User: The target is 30S ribosomal protein S9, a component of the small ribosomal subunit, from candidate phyla bacteria. Its sequence, possibly just one domain, is: MSTVGKRKTAVARIRLFQKGKNKITVNEKDYKDYFQTEDMQGKVREPIDKMKITDKFDISILVKGGGLDAQAEATAHGIARALVKLDEEAYRKRLRKEELLTRDSRKKERKKPGLKRARKAPRWSKR

The starting binder is this nanobody: EVQLVESGGGLVQAGGSLRLSCAASGSDFSIKLMGWYRQAPGKQRVVVASITFLGRIYYSNSVKGRFTISRDNAKNTVYLQMNSLKPEDTAVYYCWLESFNGNEYWGQGTQVTVSS

Predicted complex (target, then binder):
């Protein structure tokens, strides 16, 4: 899963890996080594903490442009977008599956009056 | 590792209500989707409702306006409030979830019977 976060001139490119060890890296460093204040570290975690996600993702962030605070905000924006995109993909995949099931059911039940030489058989669902 | 425990099924008169619940147990799991399926005698298992981890909800057309799905992420529990029940709602109801690592888990099912 890849997204982009932005703040002012800062750009953060996010890669999220769903099977991981809760590792967050920024420009190939641990995020706490790159963003050294608790305020900036909190911004990086905020999307995960706010959504109460407990799974072990690995998150790789490449940031450039702007100052460190803007980069932390761009990172937070990018992570939030990645989580929303995962949720939207799950929702869309579910809808697509259910549309296929509904279509198959309607195909099975479609009948045109007068097209069959045999008369309609009684159906259990009518009772 | 992950186990689903369903409750709340039973016998109810048409027009009545039931509340199903499903608690997921297991440490350090992440739930992408939770939902309910049902299987009436002689029919295929079909979706009733689902809810994503950010709360996006799907209902099948047959239950819209009568059933309400919700989830409590702190308790890892999904609920199905079933109102205005009809005999056609008679089925075994299965709790279902999908984790972010792609694994699916199914409950053992709870019988819901709606008498006319």
């Amino acid at each position: 899963m890849s997204t982009v976060g932005k703040r002012k001139t800062a750009v953060a490119r996010i890669r999220l890996f769903q099977k991981g060890k809760n590792k967050i890296t920024v420009n190939e460093k641990d995020y706490k080594d790159y963003f050294q204040t608790e305020d900036m570290q909190g911004k990086v975690r905020e999307p995960i903490d706010k959504m109460k996600i407990t799974d072990k993702f690995d998150i790789s962030i490449l940031v450039k442009g702007g100052g460190l605070d803007a980069q932390a905000e761009a990172t937070a924006h990018g992570i939030a977008r990645a989580l929303v995109k995962l949720d939207e993909e799950a929702y869309r995949k579910r809808l697509r599956k259910e549309e296929l099931l509904t279509r198959d059911s309607r195909k099975k039940e479609r009948k045109k009056p007068g097209l069959k030489r045999a008369r309609k058989a009684p159906r259990w669902s009518k009772r | 590792e992950v186990q689903l425990v369903e409750s709340g099924g039973g016998l109810v008169q048409a027009g009545g209500s039931l509340r199903l619940s499903c608690a997921a147990s297991g440490s350090d799991f992440s739930i992408k989707l939770m939902g309910w399926y049902r299987q009436a005698p002689g029919k295929q298992r079909v979706v009733v409702a689902s809810i994503t981890f950010l709360g996006r909800i799907y209902y099948s057309n047959s239950v819209k306006g009568r059933f309400t799905i919700s989830r409590d992420n702190a308790k890892n529990t999904v609920y199905l409030q079933m109102n205005s029940l009809k005999p056609e709602d008679t089925a075994v109801y299965y709790c279902w979830l999908e984790s972010f690592n792609g694994n699916e888990y199914w409950g053992q099912g709870t019988q819901v019977t709606v008498s006319s």

Where is the site?

Expert: It spans a largely helical stretch of the target from Val84 to Leu101, a neighbouring segment from Met51 to Phe57, and a loop carrying Gln18 and Lys19. Numbering runs sequentially along each chain, without an antibody scheme. All structures and effects here are computed, not measured. Each mutant is compared with the reference, the best design so far.

User: What does p.Leu54Asp + p.Tyr58His + p.Trp96Gln do?

Expert: Predicted binding is much weaker, with no reliable pose. In the reference, CDR2's Leu54 rests against target Met51, Val84 and Asp87, Tyr58 against Leu95 and Glu98, and CDR3's Trp96 against Arg94. All three become more polar, and the new aspartate would sit near the target's negative Asp87. Any of these swaps could be responsible.

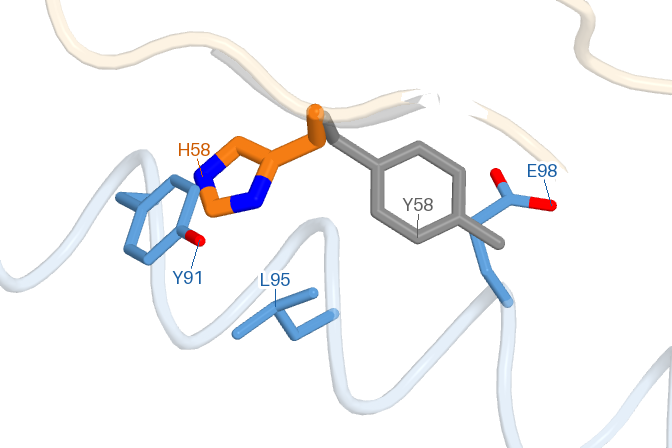
The p.Tyr58His swap overlaid on the reference pose near target Tyr91, Leu95 and Glu98, with the old side chain gray, the new one orange and target residues blue. Throughout, dashed lines are the polar contacts of just the one model drawn; the discussion ignores those that don't recur across predictions.

User: How about p.Lys32Leu + p.Leu33Ile in CDR1?

Expert: This pair is expected to enhance affinity, and it becomes the reference. Binder Lys32 touches only target Ala90, whereas leucine also reaches Leu86 and Asp87. Position 33 stays against Ala90. Elsewhere, binder Tyr58 gains a hydrogen bond to target Glu98, while Tyr37 loses one to target Arg94. A nonpolar residue at 32 plausibly suits this helix surface, though neither swap is tested alone.

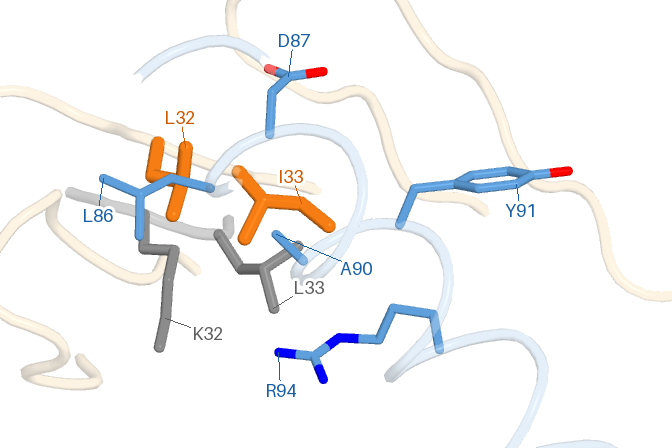
The p.Lys32Leu and p.Leu33Ile swaps beside target Leu86, Asp87 and Ala90.

User: And p.Asn101Ser in CDR3?

Expert: Predicted affinity rises, so the serine is carried forward. Binder Asn101 hydrogen-bonds to the backbone of target Gln18 and, through its own backbone, to Asp55. Serine gives up the Gln18 bond but adds another to Asp55, probably because its short hydroxyl side chain fits well beside the carboxylate. The salt bridge with target Lys93 also passes from binder Glu98 to Glu104.

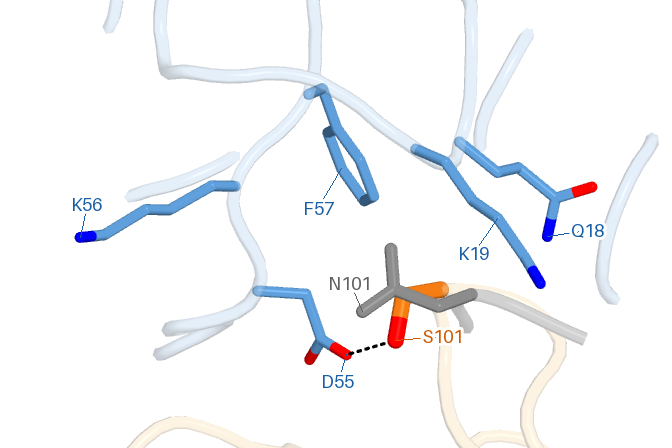
The p.Asn101Ser swap near target Gln18 and Asp55.

User: What happens with p.Ile33Tyr?

Expert: Predicted affinity falls sharply, and the complex cannot be placed with confidence. Binder Ile33 lies against target Ala90, whose tiny side chain allows a close approach to the helix. That space accepts leucine or isoleucine but is probably too tight for a tyrosine ring.

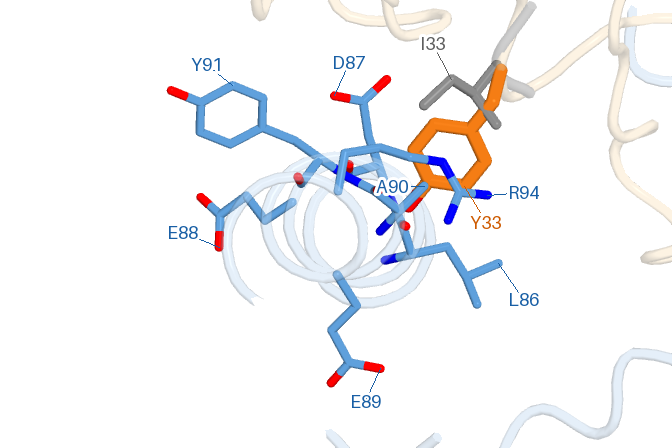
The p.Ile33Tyr swap overlaid on the reference pose near target Asp87, Ala90 and Tyr91.

User: What about p.Phe100Gln in CDR3?

Expert: It is expected to reduce affinity. Binder Phe100 nestles among target Met51, Ile53, Asp55 and Phe57, with a backbone hydrogen bond to Gln18. Glutamine only leans on Gln18. The pose shifts: binder Phe53 gains contacts, but Phe29 and Ser30 lose hydrogen bonds to target Thr54 and Lys52. The ring seems to anchor the nanobody in a mostly hydrophobic patch that an amide fills poorly.

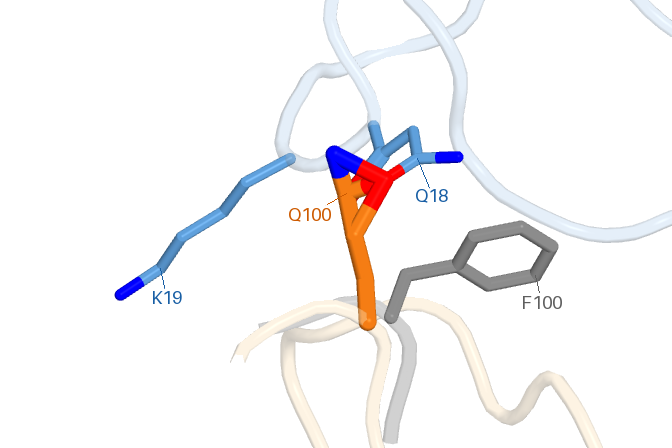
The p.Phe100Gln swap near target Gln18 and Lys19, with the old binder overlaid on the new pose.

User: How does p.Thr52Lys in CDR2 fare?

Expert: Predicted binding is far weaker, and no dependable pose emerges. Binder Thr52 hydrogen-bonds to target Asp87 and fits against both it and Tyr91. Lysine could in principle pair with the aspartate, but its long chain likely has no room where the compact threonine sits.

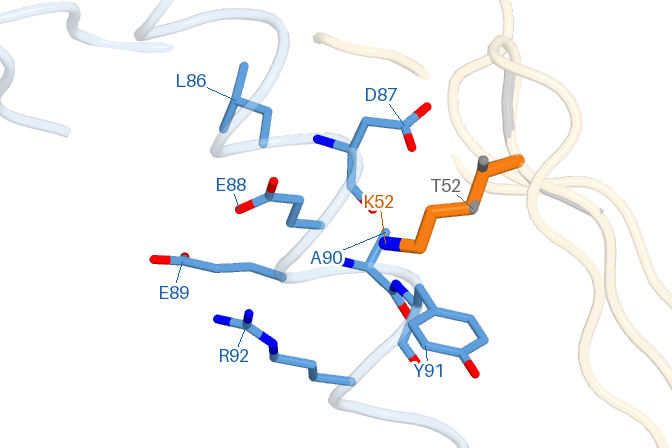
The p.Thr52Lys swap overlaid on the reference pose near target Asp87 and Tyr91.

User: What comes of p.Arg56Ile + p.Tyr58Phe + p.Gly102Leu?

Expert: Predicted binding is stronger, and all three swaps join the reference. In CDR2, Ile56 gives up arginine's salt bridges to target Asp87 and Glu88 but stays against Glu88 and Tyr91. Phe58 loses tyrosine's hydrogen bond to target Glu98 while still covering Tyr91, Arg94, Leu95 and Glu98, and the backbone of binder Asn61 now bonds to that glutamate.

In CDR3, Gly102 only grazes target Gln18, whereas leucine lies along Gln18 and Lys19. Added nonpolar contact may outweigh the lost polar links, since exposed salt bridges often contribute little, but the credit cannot be divided.

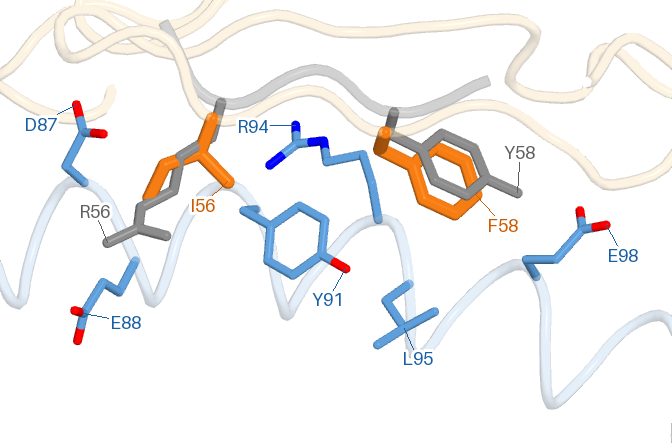
The p.Arg56Ile and p.Tyr58Phe swaps beside target Asp87, Glu88, Tyr91 and Glu98.

User: And p.Ile57Asn + p.Leu102Lys?

Expert: Predicted affinity falls. CDR2 position 57 hardly reaches target Tyr91 with either side chain. Binder Lys102 keeps leucine's contact with target Gln18 but loses Lys19, perhaps through repulsion between like charges. The swap at 57 could also matter by altering its own loop.

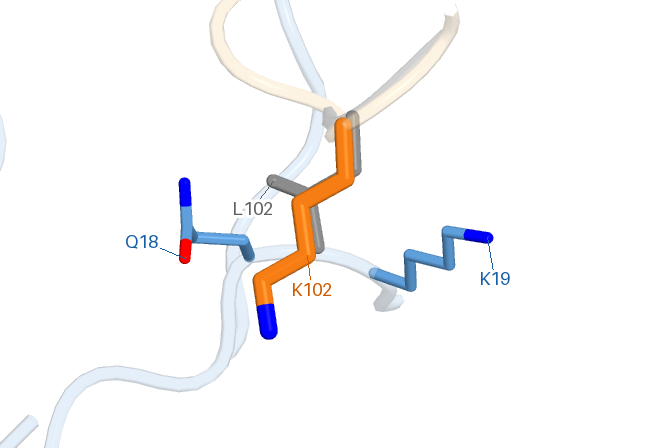
The p.Leu102Lys swap near target Gln18 and Lys19.

User: What does p.Leu32Val + p.Phe53Ile give?

Expert: The pair is expected to reduce affinity greatly, leaving no trustworthy pose. In the reference, binder Leu32 touches target Asp87 and Ala90, while Phe53 in CDR2 meets Met51 and bonds to Asp87 through its backbone. Both replacements are smaller and branch close to the backbone, so they may leave gaps or strain the loops despite remaining hydrophobic.

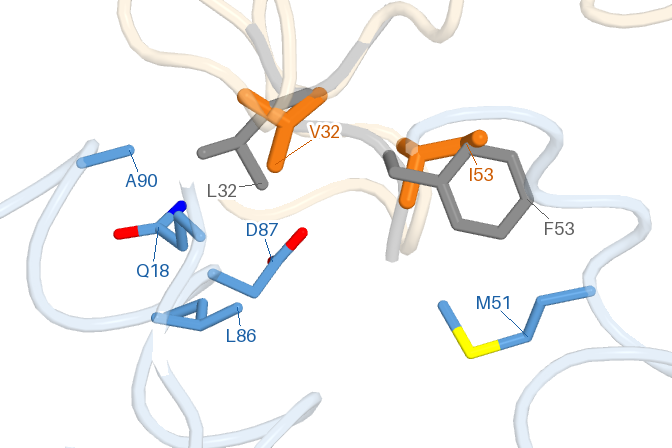
The p.Leu32Val and p.Phe53Ile swaps overlaid on the reference pose near target Met51, Asp87 and Ala90.

User: How about p.Asp28Gln + p.Ser30Asn + p.Leu32Arg, all in CDR1?

Expert: Predicted affinity drops steeply. Binder Ser30 hydrogen-bonds to target Lys52, Thr54 and Asp55, and the larger asparagine loses all those bonds, merely brushing the loop. Arg32 keeps target Ala90 but loses Asp87, while position 28 remains peripheral, just skimming Thr54. The lost serine network is a likely cause, though the swaps are not separated.

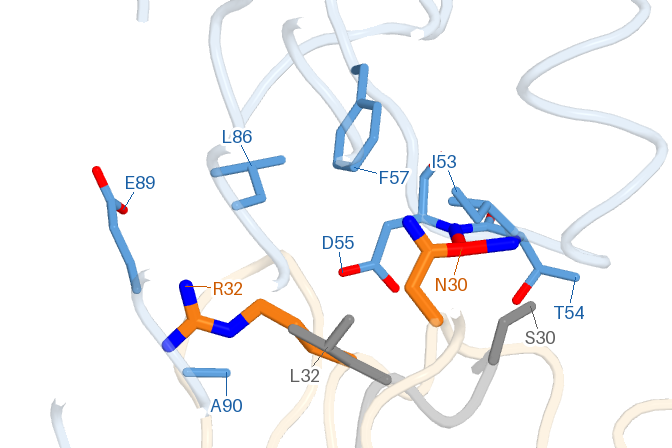
The p.Ser30Asn and p.Leu32Arg swaps near target Thr54, Asp55 and Ala90.

User: What about p.Ile56Lys?

Expert: Predicted affinity is essentially unchanged, so the reference keeps isoleucine. Binder Lys56 stays against target Tyr91, loses Glu88 and forms no salt bridge. Its hydrocarbon stem probably stands in for isoleucine. Binder Leu102 also slips off target Lys19, which suggests that this contact alone is not decisive.

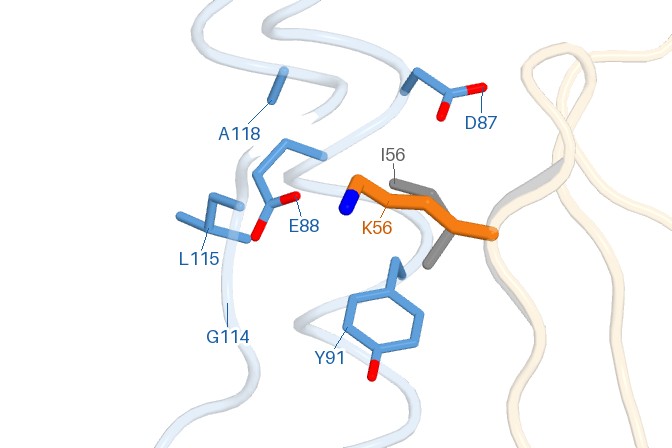
The p.Ile56Lys swap near target Glu88 and Tyr91, with the old binder overlaid on the new pose.

User: And p.Thr52Ile + p.Ile56Leu?

Expert: Predicted binding is much weaker, without a credible pose. Isoleucine at binder position 52 adds bulk and lacks the hydroxyl that can bond to target Asp87. Leucine at 56 is a milder change beside target Glu88 and Tyr91. Given the result with p.Thr52Lys, losing the threonine is the likelier cause, but that remains an inference.

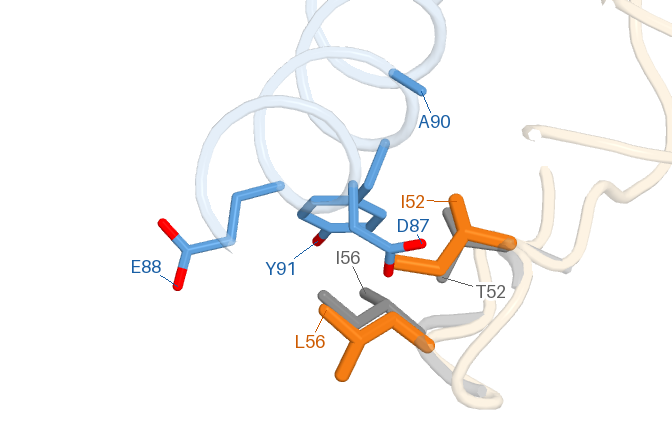
The p.Thr52Ile and p.Ile56Leu swaps overlaid on the reference pose near target Asp87, Glu88 and Tyr91.

User: How does p.Ser30Asp + p.Ile56Glu + p.Leu102Tyr do?

Expert: A large fall in affinity is predicted, and the binding arrangement is uncertain. On the reference pose, binder Asp30 would face target Asp55 and binder Glu56 would face target Glu88, setting acid against acid twice. Tyr102 would bring a bulkier group to target Gln18 and Lys19. Repulsion is plausible, although no single swap can be blamed.

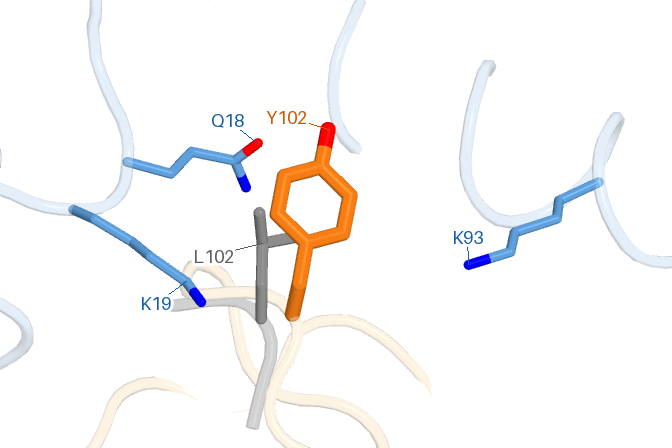
The p.Leu102Tyr swap overlaid on the reference pose near target Gln18 and Lys19.

User: What does p.Phe53Tyr do?

Expert: Predicted binding is about the same, and phenylalanine stays. Binder Tyr53 preserves the contact with target Met51 and the backbone bond to Asp87, and adds a hydrogen bond to Met51's backbone. That bond may only repay the cost of taking the hydroxyl out of water.

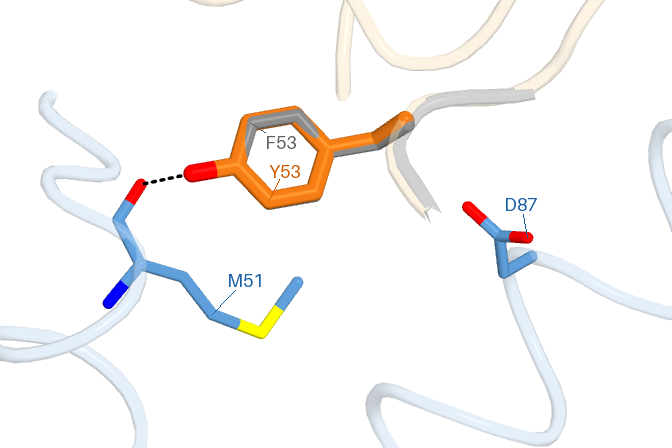
The p.Phe53Tyr swap beside target Met51 and Asp87.

User: And p.Leu32Arg + p.Ile57Tyr + p.Leu102Val?

Expert: This mutant is expected to reduce affinity severely, and its pose is unresolved. Binder Arg32 would put a long, charged chain where leucine meets target Asp87 and Ala90. Val102 has less reach toward target Gln18 and Lys19, and Tyr57 enlarges a residue at the fringe of target Tyr91. Both mutants containing Arg32 fare poorly, but each carries other swaps.

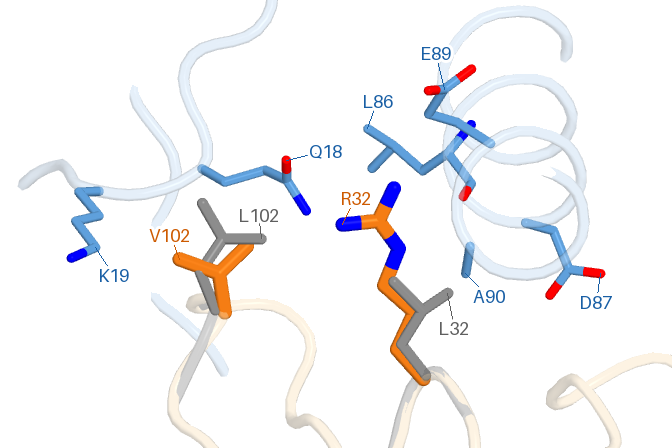
The p.Leu32Arg and p.Leu102Val swaps overlaid on the reference pose near target Gln18, Lys19, Asp87 and Ala90.

User: Which design is best overall?

Expert: It is the one carrying p.Lys32Leu + p.Leu33Ile + p.Arg56Ile + p.Tyr58Phe + p.Asn101Ser + p.Gly102Leu. Its predicted binding is far stronger than the starting nanobody's, and its interface is modelled with confidence.

Its sequence is: EVQLVESGGGLVQAGGSLRLSCAASGSDFSILIMGWYRQAPGKQRVVVASITFLGIIFYSNSVKGRFTISRDNAKNTVYLQMNSLKPEDTAVYYCWLESFSLNEYWGQGTQVTVSS

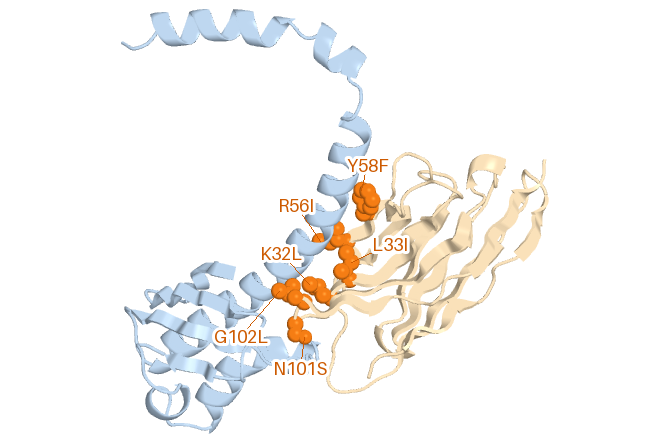
The whole final complex, with the target pale blue, the binder pale orange and side chains that differ from the start as orange spheres.

User: So what does this target want from a binder?

Expert: The predictions favor small hydroxyl residues at its aspartates: binder Ser30 and Ser101 at target Asp55, and Thr52 at target Asp87, which also bonds to the backbone of binder residues 53 and 54.

Around these, they favor fitted nonpolar side chains. Binder Phe100 sits against target Ile53 and Phe57, Leu32 and Ile33 against Ala90, and Phe or Tyr at 53 against Met51. Binder Leu54, Phe58 and Trp96 cover the helix from Val84 to Glu98, and Leu102 meets Gln18 and Lys19, though none is tested alone. Position 56 accepts isoleucine or lysine and appears not to need a salt bridge.

The clearest things to avoid are a bulky ring at binder position 33, a long charged chain at 52 and a polar amide in place of Phe100. Combined swaps also caution against replacing Ser30, putting arginine at 32, or placing acids opposite the target's Asp55, Asp87 and Glu88.